An arginine on a strand of SarZ, an HTH-type transcriptional regulator from Lactobacillaceae, was the most distinctive residue of this site. In the starting model, three glutamates of a 69-residue minibinder gathered around it, while the binder's hydrophobic side chains lay against a nearby target helix rich in lysine and methionine.

Target sequence (possibly one domain of the protein): MSKQDIFYDELCLSVYTTNRYFHQLYQVVLGEYELTYLQYMVLLNIKKQGRCTLAIICHNLDLDTNTLTPVVKKLMMKQWVRRERSIADKRSFELFLTDSAEQRFEFIQNKIAKIQAKLVGNEQQKFTKILKQMHGLNEQVAEIISDLTNED

Starting binder: SIEDELDALWDLLEEAEEKSPPGAEPEFEELQRRLIKIYQMIENGEDEDEIRREMRAVLRDVLRVVRSQ

Structure prediction before any mutation:
């Protein structure tokens, strides 16, 4: 294996490992509420958007409808999520958090914030830079994927 | 399984709502609330005969709504 091949493997492995550690970190809190990591990411996405369609969630999480439909169904059965017919397009439905879920989500976010504070400590500027770099990397990778699937 | 039956009934209700005209929302909300109650009965380990009786009642009402479309 070349030096460049080793670097490419380390880049890929580092991203994978970081994702697994954040998954484990959040599960410390989410287990108490019987939520999976993916369920939490769906809830977070809906909270940030306020109201949104399944298609928007699929786009934001880069997952297909076959993957997210059963996740959303379970969240509705657990009364985290409701859906209502869109006013703007009466053929579509929008998802949002229930009133009780809004309160529970705030408790979860507060607990996660306390855990995240242990990670960040007094190094806010360092983590702000890391976040910007991660956003930039995600955008760059998404553009490459788009170019390859469109055969440009 | 009783869980598979609930999943199928939930899908049937969602399909019916997607095909329904605007204005039918209260009827679908009531049926969905009954399905959520059935989900809770299953999670609480309540009597299966009682659960299936409730599921049959909801199924009948869902089919009535589907036929009216």
């Amino acid at each position: 294996m070349s030096k460049q091949d080793i670097f490419y493997d380390e880049l890929c492995l580092s991203v994978y490992t970081t994702n697994r550690y954040f998954h484990q970190l959040y599960q410390v809190v989410l287990g108490e509420y019987e939520l999976t990591y993916l369920q939490y990411m769906v809830l977070l996405n809906i909270k940030k958007q306020g109201r949104c369609t399944l298609a928007i969630i699929c786009h934001n999480l880069d997952l297909d409808t076959n993957t997210l439909t059963p996740v959303v169904k379970k969240l509705m059965m657990k009364q985290w999520v409701r859906r209502e017919r869109s006013i703007a397009d009466k053929r579509s439905f929008e998802l949002f958090l229930t009133d009780s879920a809004e309160q529970r989500f705030e408790f979860i976010q507060n607990k996660i914030a306390k855990i995240q504070a242990k990670l960040v400590g007094n190094e806010q500027q360092k983590f702000t830079k890391i976040l910007k770099q991660m956003h930039g990397l995600n955008e760059q990778v998404a553009e490459i994927i788009s170019d390859l699937t469109n055969e440009d | 399984s009783i869980e598979d039956e609930l999943d199928a009934l939930w899908d049937l209700l969602e399909e019916a709502e997607e095909k329904s005209p605007p204005g039918a929302e209260p009827e679908f909300e009531e049926l969905q609330r009954r399905l959520i109650k059935i989900y809770q009965m299953i999670e609480n380990g309540e009597d299966e005969d009682e659960i299936r009786r409730e599921m049959r009642a909801v199924l009948r009402d869902v089919l009535r709504v589907v036929r009216s479309q």

All structures and binding effects here came from computation, not experiment. In each round, a script made substitutions in the best design so far, called the parent.

## Round 1: E14M

Our calculations indicated that E14M favored complex formation. The glutamate, in the binder's first helix, had packed against target R83 and made a backbone hydrogen bond to it, but no salt bridge. Methionine kept both contacts, and binder Y39 also reached target K74. A spot used for packing plausibly suited a flexible, nonpolar chain better than a carboxylate. E14M was carried forward.

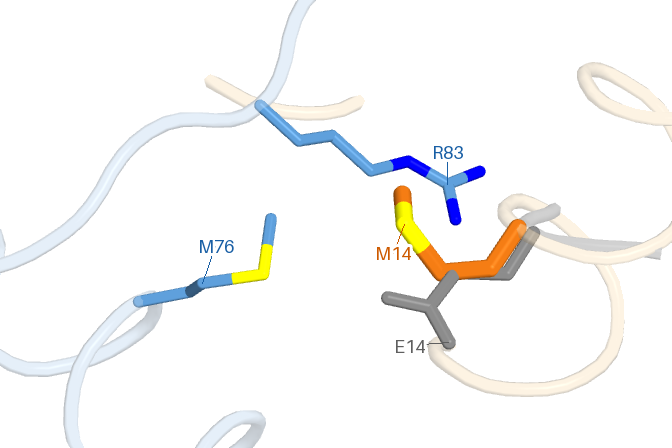
E14M beside target M76 and R83, with the old side chain gray, the new one orange and target residues blue. Each close-up shows one of several predicted models, with close polar atoms joined by dashes; a bond that most other predictions lack is treated as absent in the text.

## Round 2: E18K, I36M and Q40R

With E18K, I36M and Q40R engineered in, the binder was predicted to be a far looser partner. Binder E18 had formed a salt bridge with target R83 and packed against F93. In the second helix, I36 had rested on target Q79, which Q40 only grazed. The variant could not be placed reliably on the target. Extra positive charge facing a basic site was a reasonable suspect, but no single substitution could be blamed.

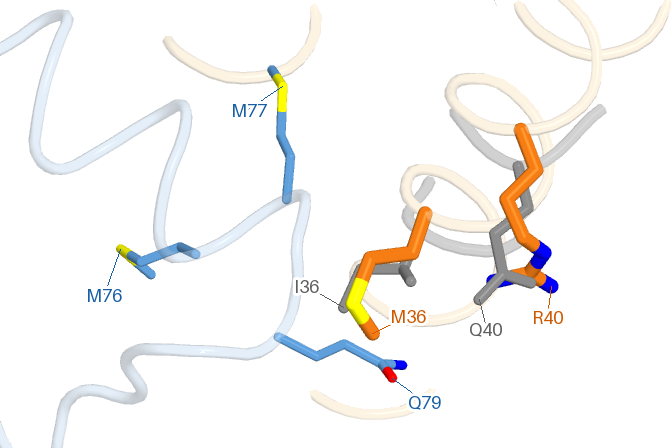
I36M and Q40R, with target M76, M77 and Q79.

## Round 3: E17Q

The modelled grip of the E17Q variant neither tightened nor loosened appreciably. In the first helix, glutamine replaced the salt bridge to target R83 with a hydrogen bond and stayed against F93, while the backbone hydrogen bond to R85 dropped out. The charge here appeared dispensable, but with no gain, the parent stayed.

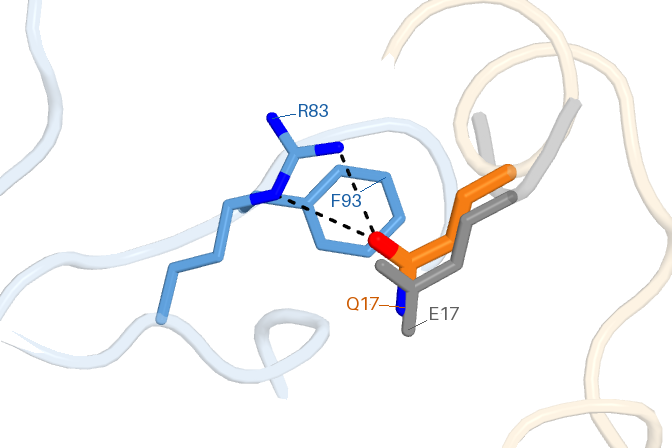
E17Q, with target R83 and F93.

## Round 4: E17D, E18P and Y39F

Together, E17D, E18P and Y39F were predicted to weaken binding severely. The glutamates had both paired with target R83, and the tyrosine had lain across K74, M77 and K78. No trustworthy arrangement of the complex emerged. Proline lacks both E18's charge and the backbone NH used in helical hydrogen bonding, making it a plausible culprit, though this round could not separate the three.

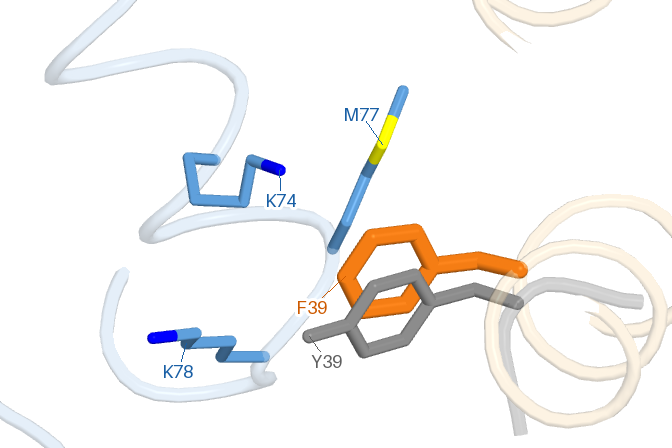
Y39F, with target K74, M77 and K78.

## Round 5: E17T

With E17T, predicted binding came out about equal to the parent's. Threonine lost the contact with target R83 but kept the backbone hydrogen bond to R85 and the packing against F93. Like round 3, this suggested that position 17 did not need its salt bridge. The glutamate remained.

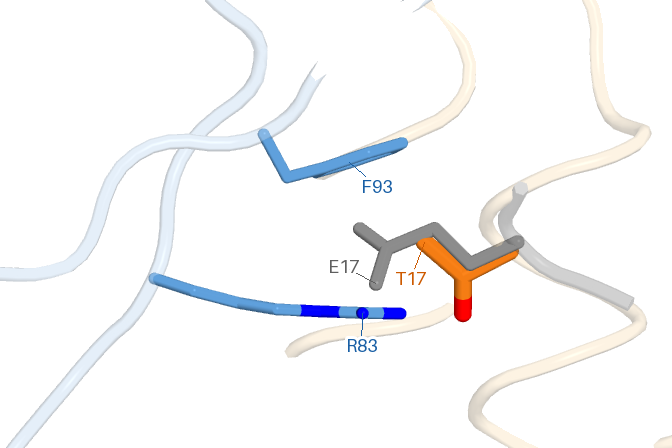
E17T, with target R83 and F93.

## Round 6: E18I

Our calculations indicated that E18I strongly disfavored complex formation. Isoleucine still packed against target F93 but could not form the salt bridge with R83. Adjacent glutamates pairing with the same arginine thus behaved very differently, and E18 seemed to supply the charge that mattered. The substitution was dropped.

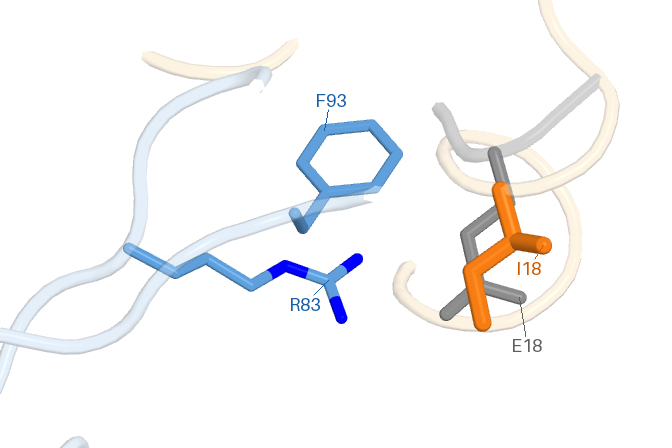
E18I, with target R83 and F93.

## Round 7: Y39Q

Y39Q was predicted to make the binder a looser partner. The tyrosine, in the second helix, had covered target K74, M77 and K78, whereas glutamine offered only a hydrogen bond to the M77 backbone. Binder D7, D11 and M14 made new contacts with target K73, and binder E43 was no longer near the like-charged target E34. These shifts apparently could not repay the loss of a broad ring against methionine and the nonpolar stems of the lysines.

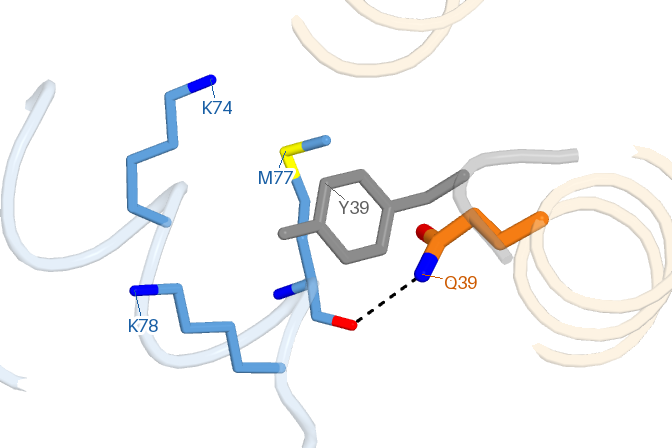
Y39Q, with target K74, M77 and K78.

## Round 8: D11A

The modelled grip of the D11A variant loosened sharply. The aspartate, in the first helix, had formed a salt bridge with target K73, and alanine made no lasting contact. Binder D7 picked up the lysine without rescuing the result, suggesting that K73 needed a partner at position 11 specifically.

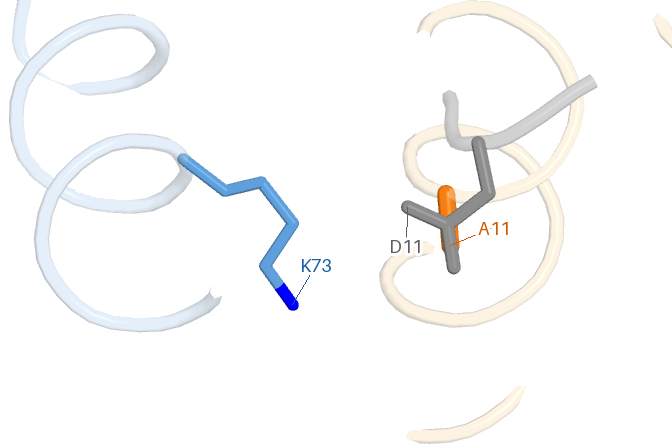
D11A, with target K73.

## Round 9: Y39F

In our computational screen, Y39F alone was predicted to strengthen binding. Phenylalanine covered target K74, M77 and K78 just as tyrosine had, and binder Q40 regained a hydrogen bond to target Q79. Taken with Y39Q, this suggested that the ring did the work, while the hydroxyl may have been costly to shield from water. It also pointed to the other substitutions as the trouble in round 4. Y39F joined E14M in the parent.

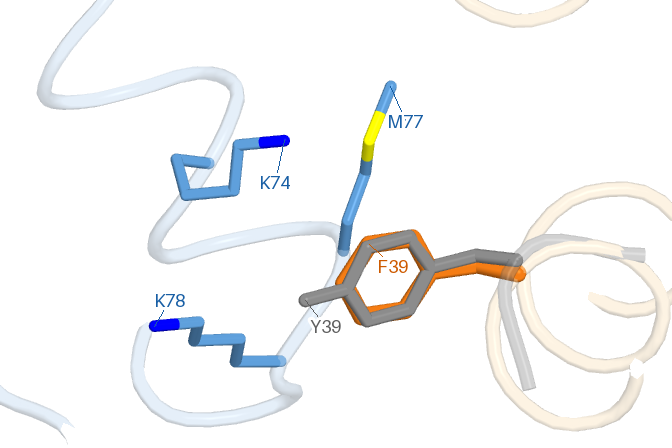
Y39F on its own, with target K74, M77 and K78.

## Round 10: I36T

With I36T, predicted binding came out far weaker than the parent's. Both side chains packed against target Q79, so the contacts did not explain the drop. Threonine is smaller and more polar than isoleucine, and may have filled the space poorly or unsettled the second helix. I36 stayed.

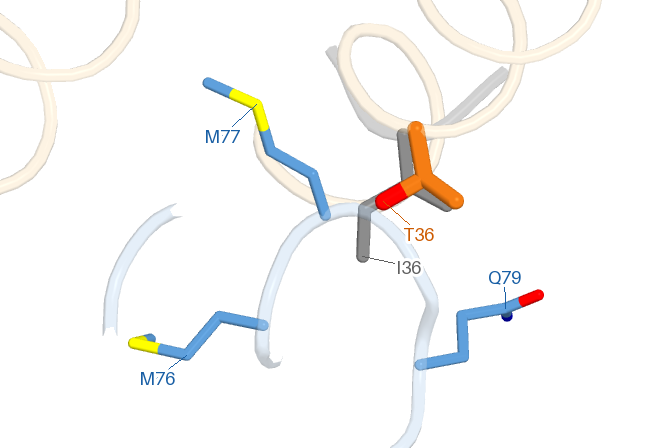
I36T, with target M76, M77 and Q79.

## Round 11: W10L

Our calculations indicated that W10L disfavored complex formation. From the first helix, tryptophan had spanned target K73, M76 and M77, but leucine no longer reached M76. The hydrogen bond from binder Q40 to target Q79 also disappeared, while binder D7 gained a salt bridge with K73. Being hydrophobic was seemingly not enough without the indole's breadth.

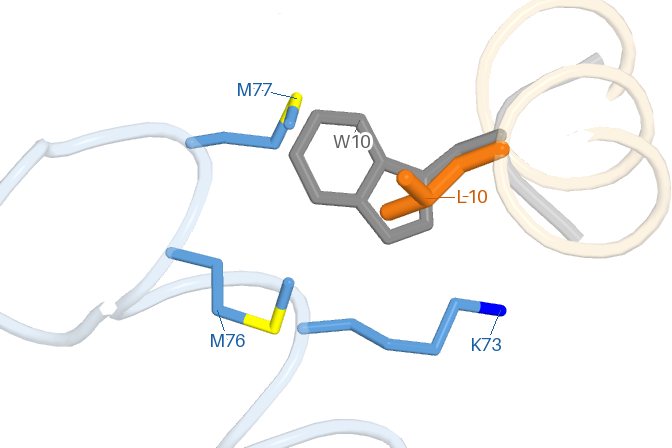
W10L, with target K73, M76 and M77.

## Round 12: E30A

E30A was predicted to leave the binder an essentially unchanged partner. Neither residue at this second-helix position held a contact with the target. Elsewhere, binder P21 gained a backbone hydrogen bond to target R85 as E17 lost one, perhaps an even trade. The parent was kept.

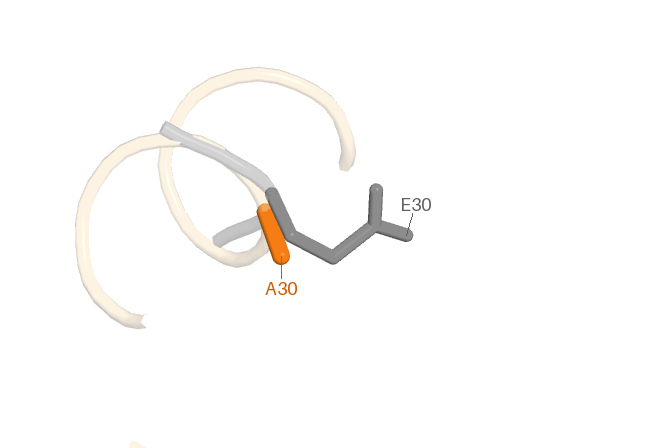
E30A, with no target residue close enough to draw.

## Round 13: I42V, A57S and L63E

The modelled grip of the variant carrying I42V, A57S and L63E loosened. Position 42 lay in the second helix and the others in the third, and none engaged the target before or after. The contacts therefore gave no explanation. Smaller or more polar side chains may have disturbed the binder's own packing, but their individual effects were unresolved.

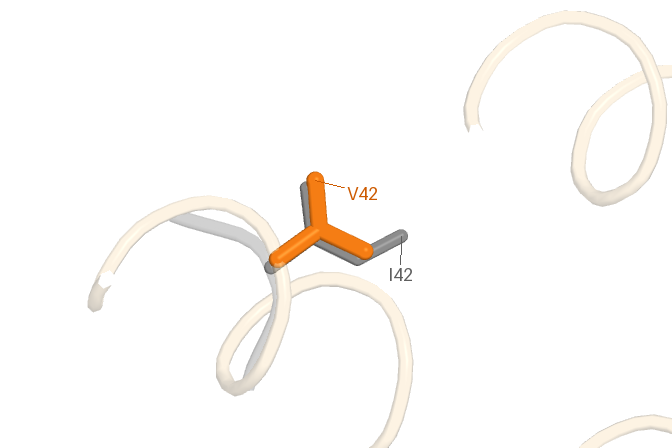
I42V, with no target residue close enough to draw.

## Round 14: L13M, E17Q and E25D

Together, L13M, E17Q and E25D were predicted to strengthen binding. Position 13, in the first helix, stayed clear of the target. Q17 exchanged the salt bridge with target R83 for a hydrogen bond and kept its contacts with R85 and F93. In the second helix, the shorter D25 preserved the salt bridge with R85. Binder M14 gained packing against target M76, while loop residue S20 gave up a hydrogen bond to R85.

The extra methionine packing may have helped, but no substitution could take the credit, and E17Q alone had been neutral in an earlier parent. All three were carried forward.

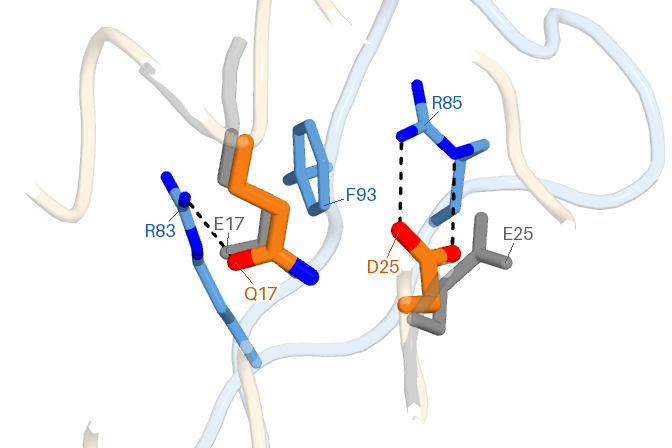
E17Q and E25D, with target R83, R85 and F93.

## Round 15: D11N

With D11N, predicted binding came out about equal to the parent's. Asparagine hydrogen-bonded to target K73 in place of the salt bridge. Set against D11A, this suggested that a polar partner for the lysine mattered more than a full charge. D11 was retained.

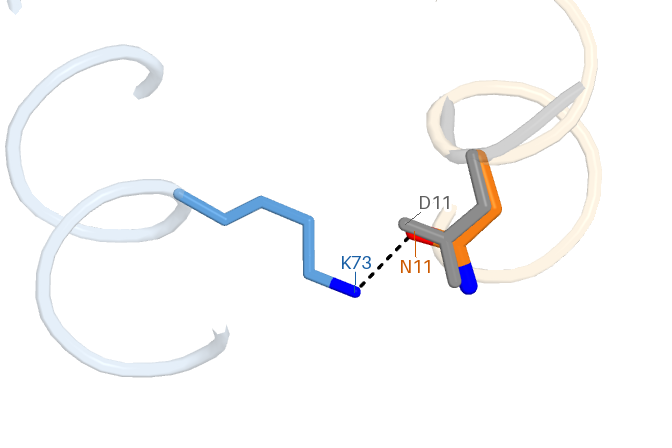
D11N, with target K73.

## Round 16: E27Q

Our calculations indicated that E27Q was neutral toward complex formation. Neither side chain at this second-helix position engaged the target, consistent with the charge making little difference. It was not adopted.

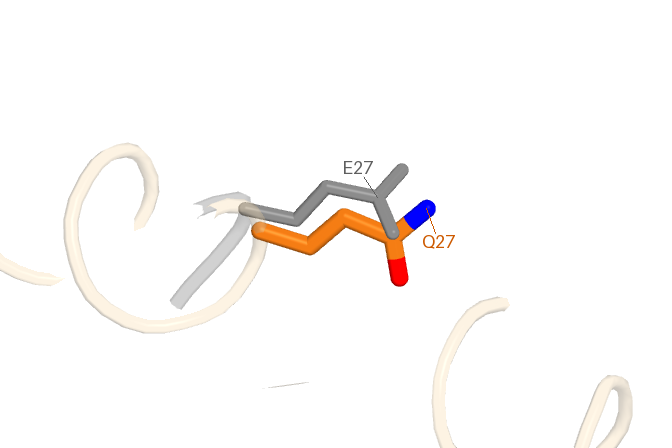
E27Q, with no target residue close enough to draw.

## What the predictions favored

The best design came from round 14 and carried L13M, E14M, E17Q, E25D and Y39F. It was predicted to bind far better than the start, with a confidently modelled interface.

Final binder: SIEDELDALWDLMMEAQEKSPPGADPEFEELQRRLIKIFQMIENGEDEDEIRREMRAVLRDVLRVVRSQ

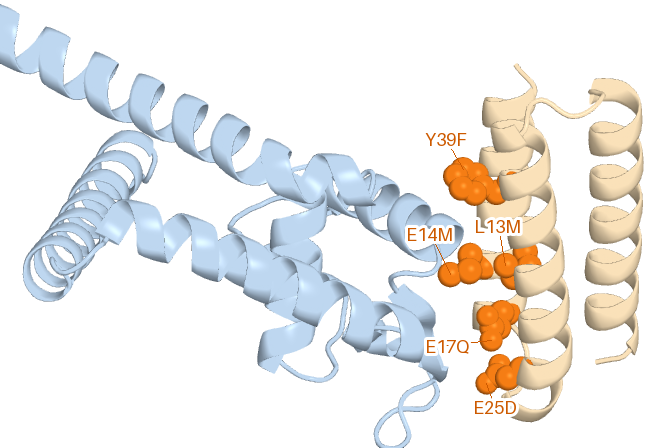
The whole final complex, with the target pale blue, the binder pale orange and side chains that differ from the start as orange spheres.

Against the target helix, the predictions favored broad nonpolar side chains: binder W10 across K73, M76 and M77, and F39 across K74, M77 and K78. They also preferred isoleucine to threonine at binder position 36, against target Q79, and methionine to glutamate at 14, which ended up between target M76 and R83.

For the target's basic residues, they favored a glutamate at binder position 18 for R83, and an aspartate or asparagine at 11 for K73. Position 17 accepted glutamate, glutamine or threonine. Binder S20, P22 and D25 gathered around target R85, though none was tested alone. Nor was binder E43, which remained near the like-charged target E34.

The changes to avoid, by these predictions, were losing the charge at binder position 18, leaving 11 without a polar group, shrinking the aromatics at 10 and 39, and putting a small polar residue at 36. Combining smaller or more polar replacements at 42, 57 and 63 was also disfavored, even though those positions lay outside the interface.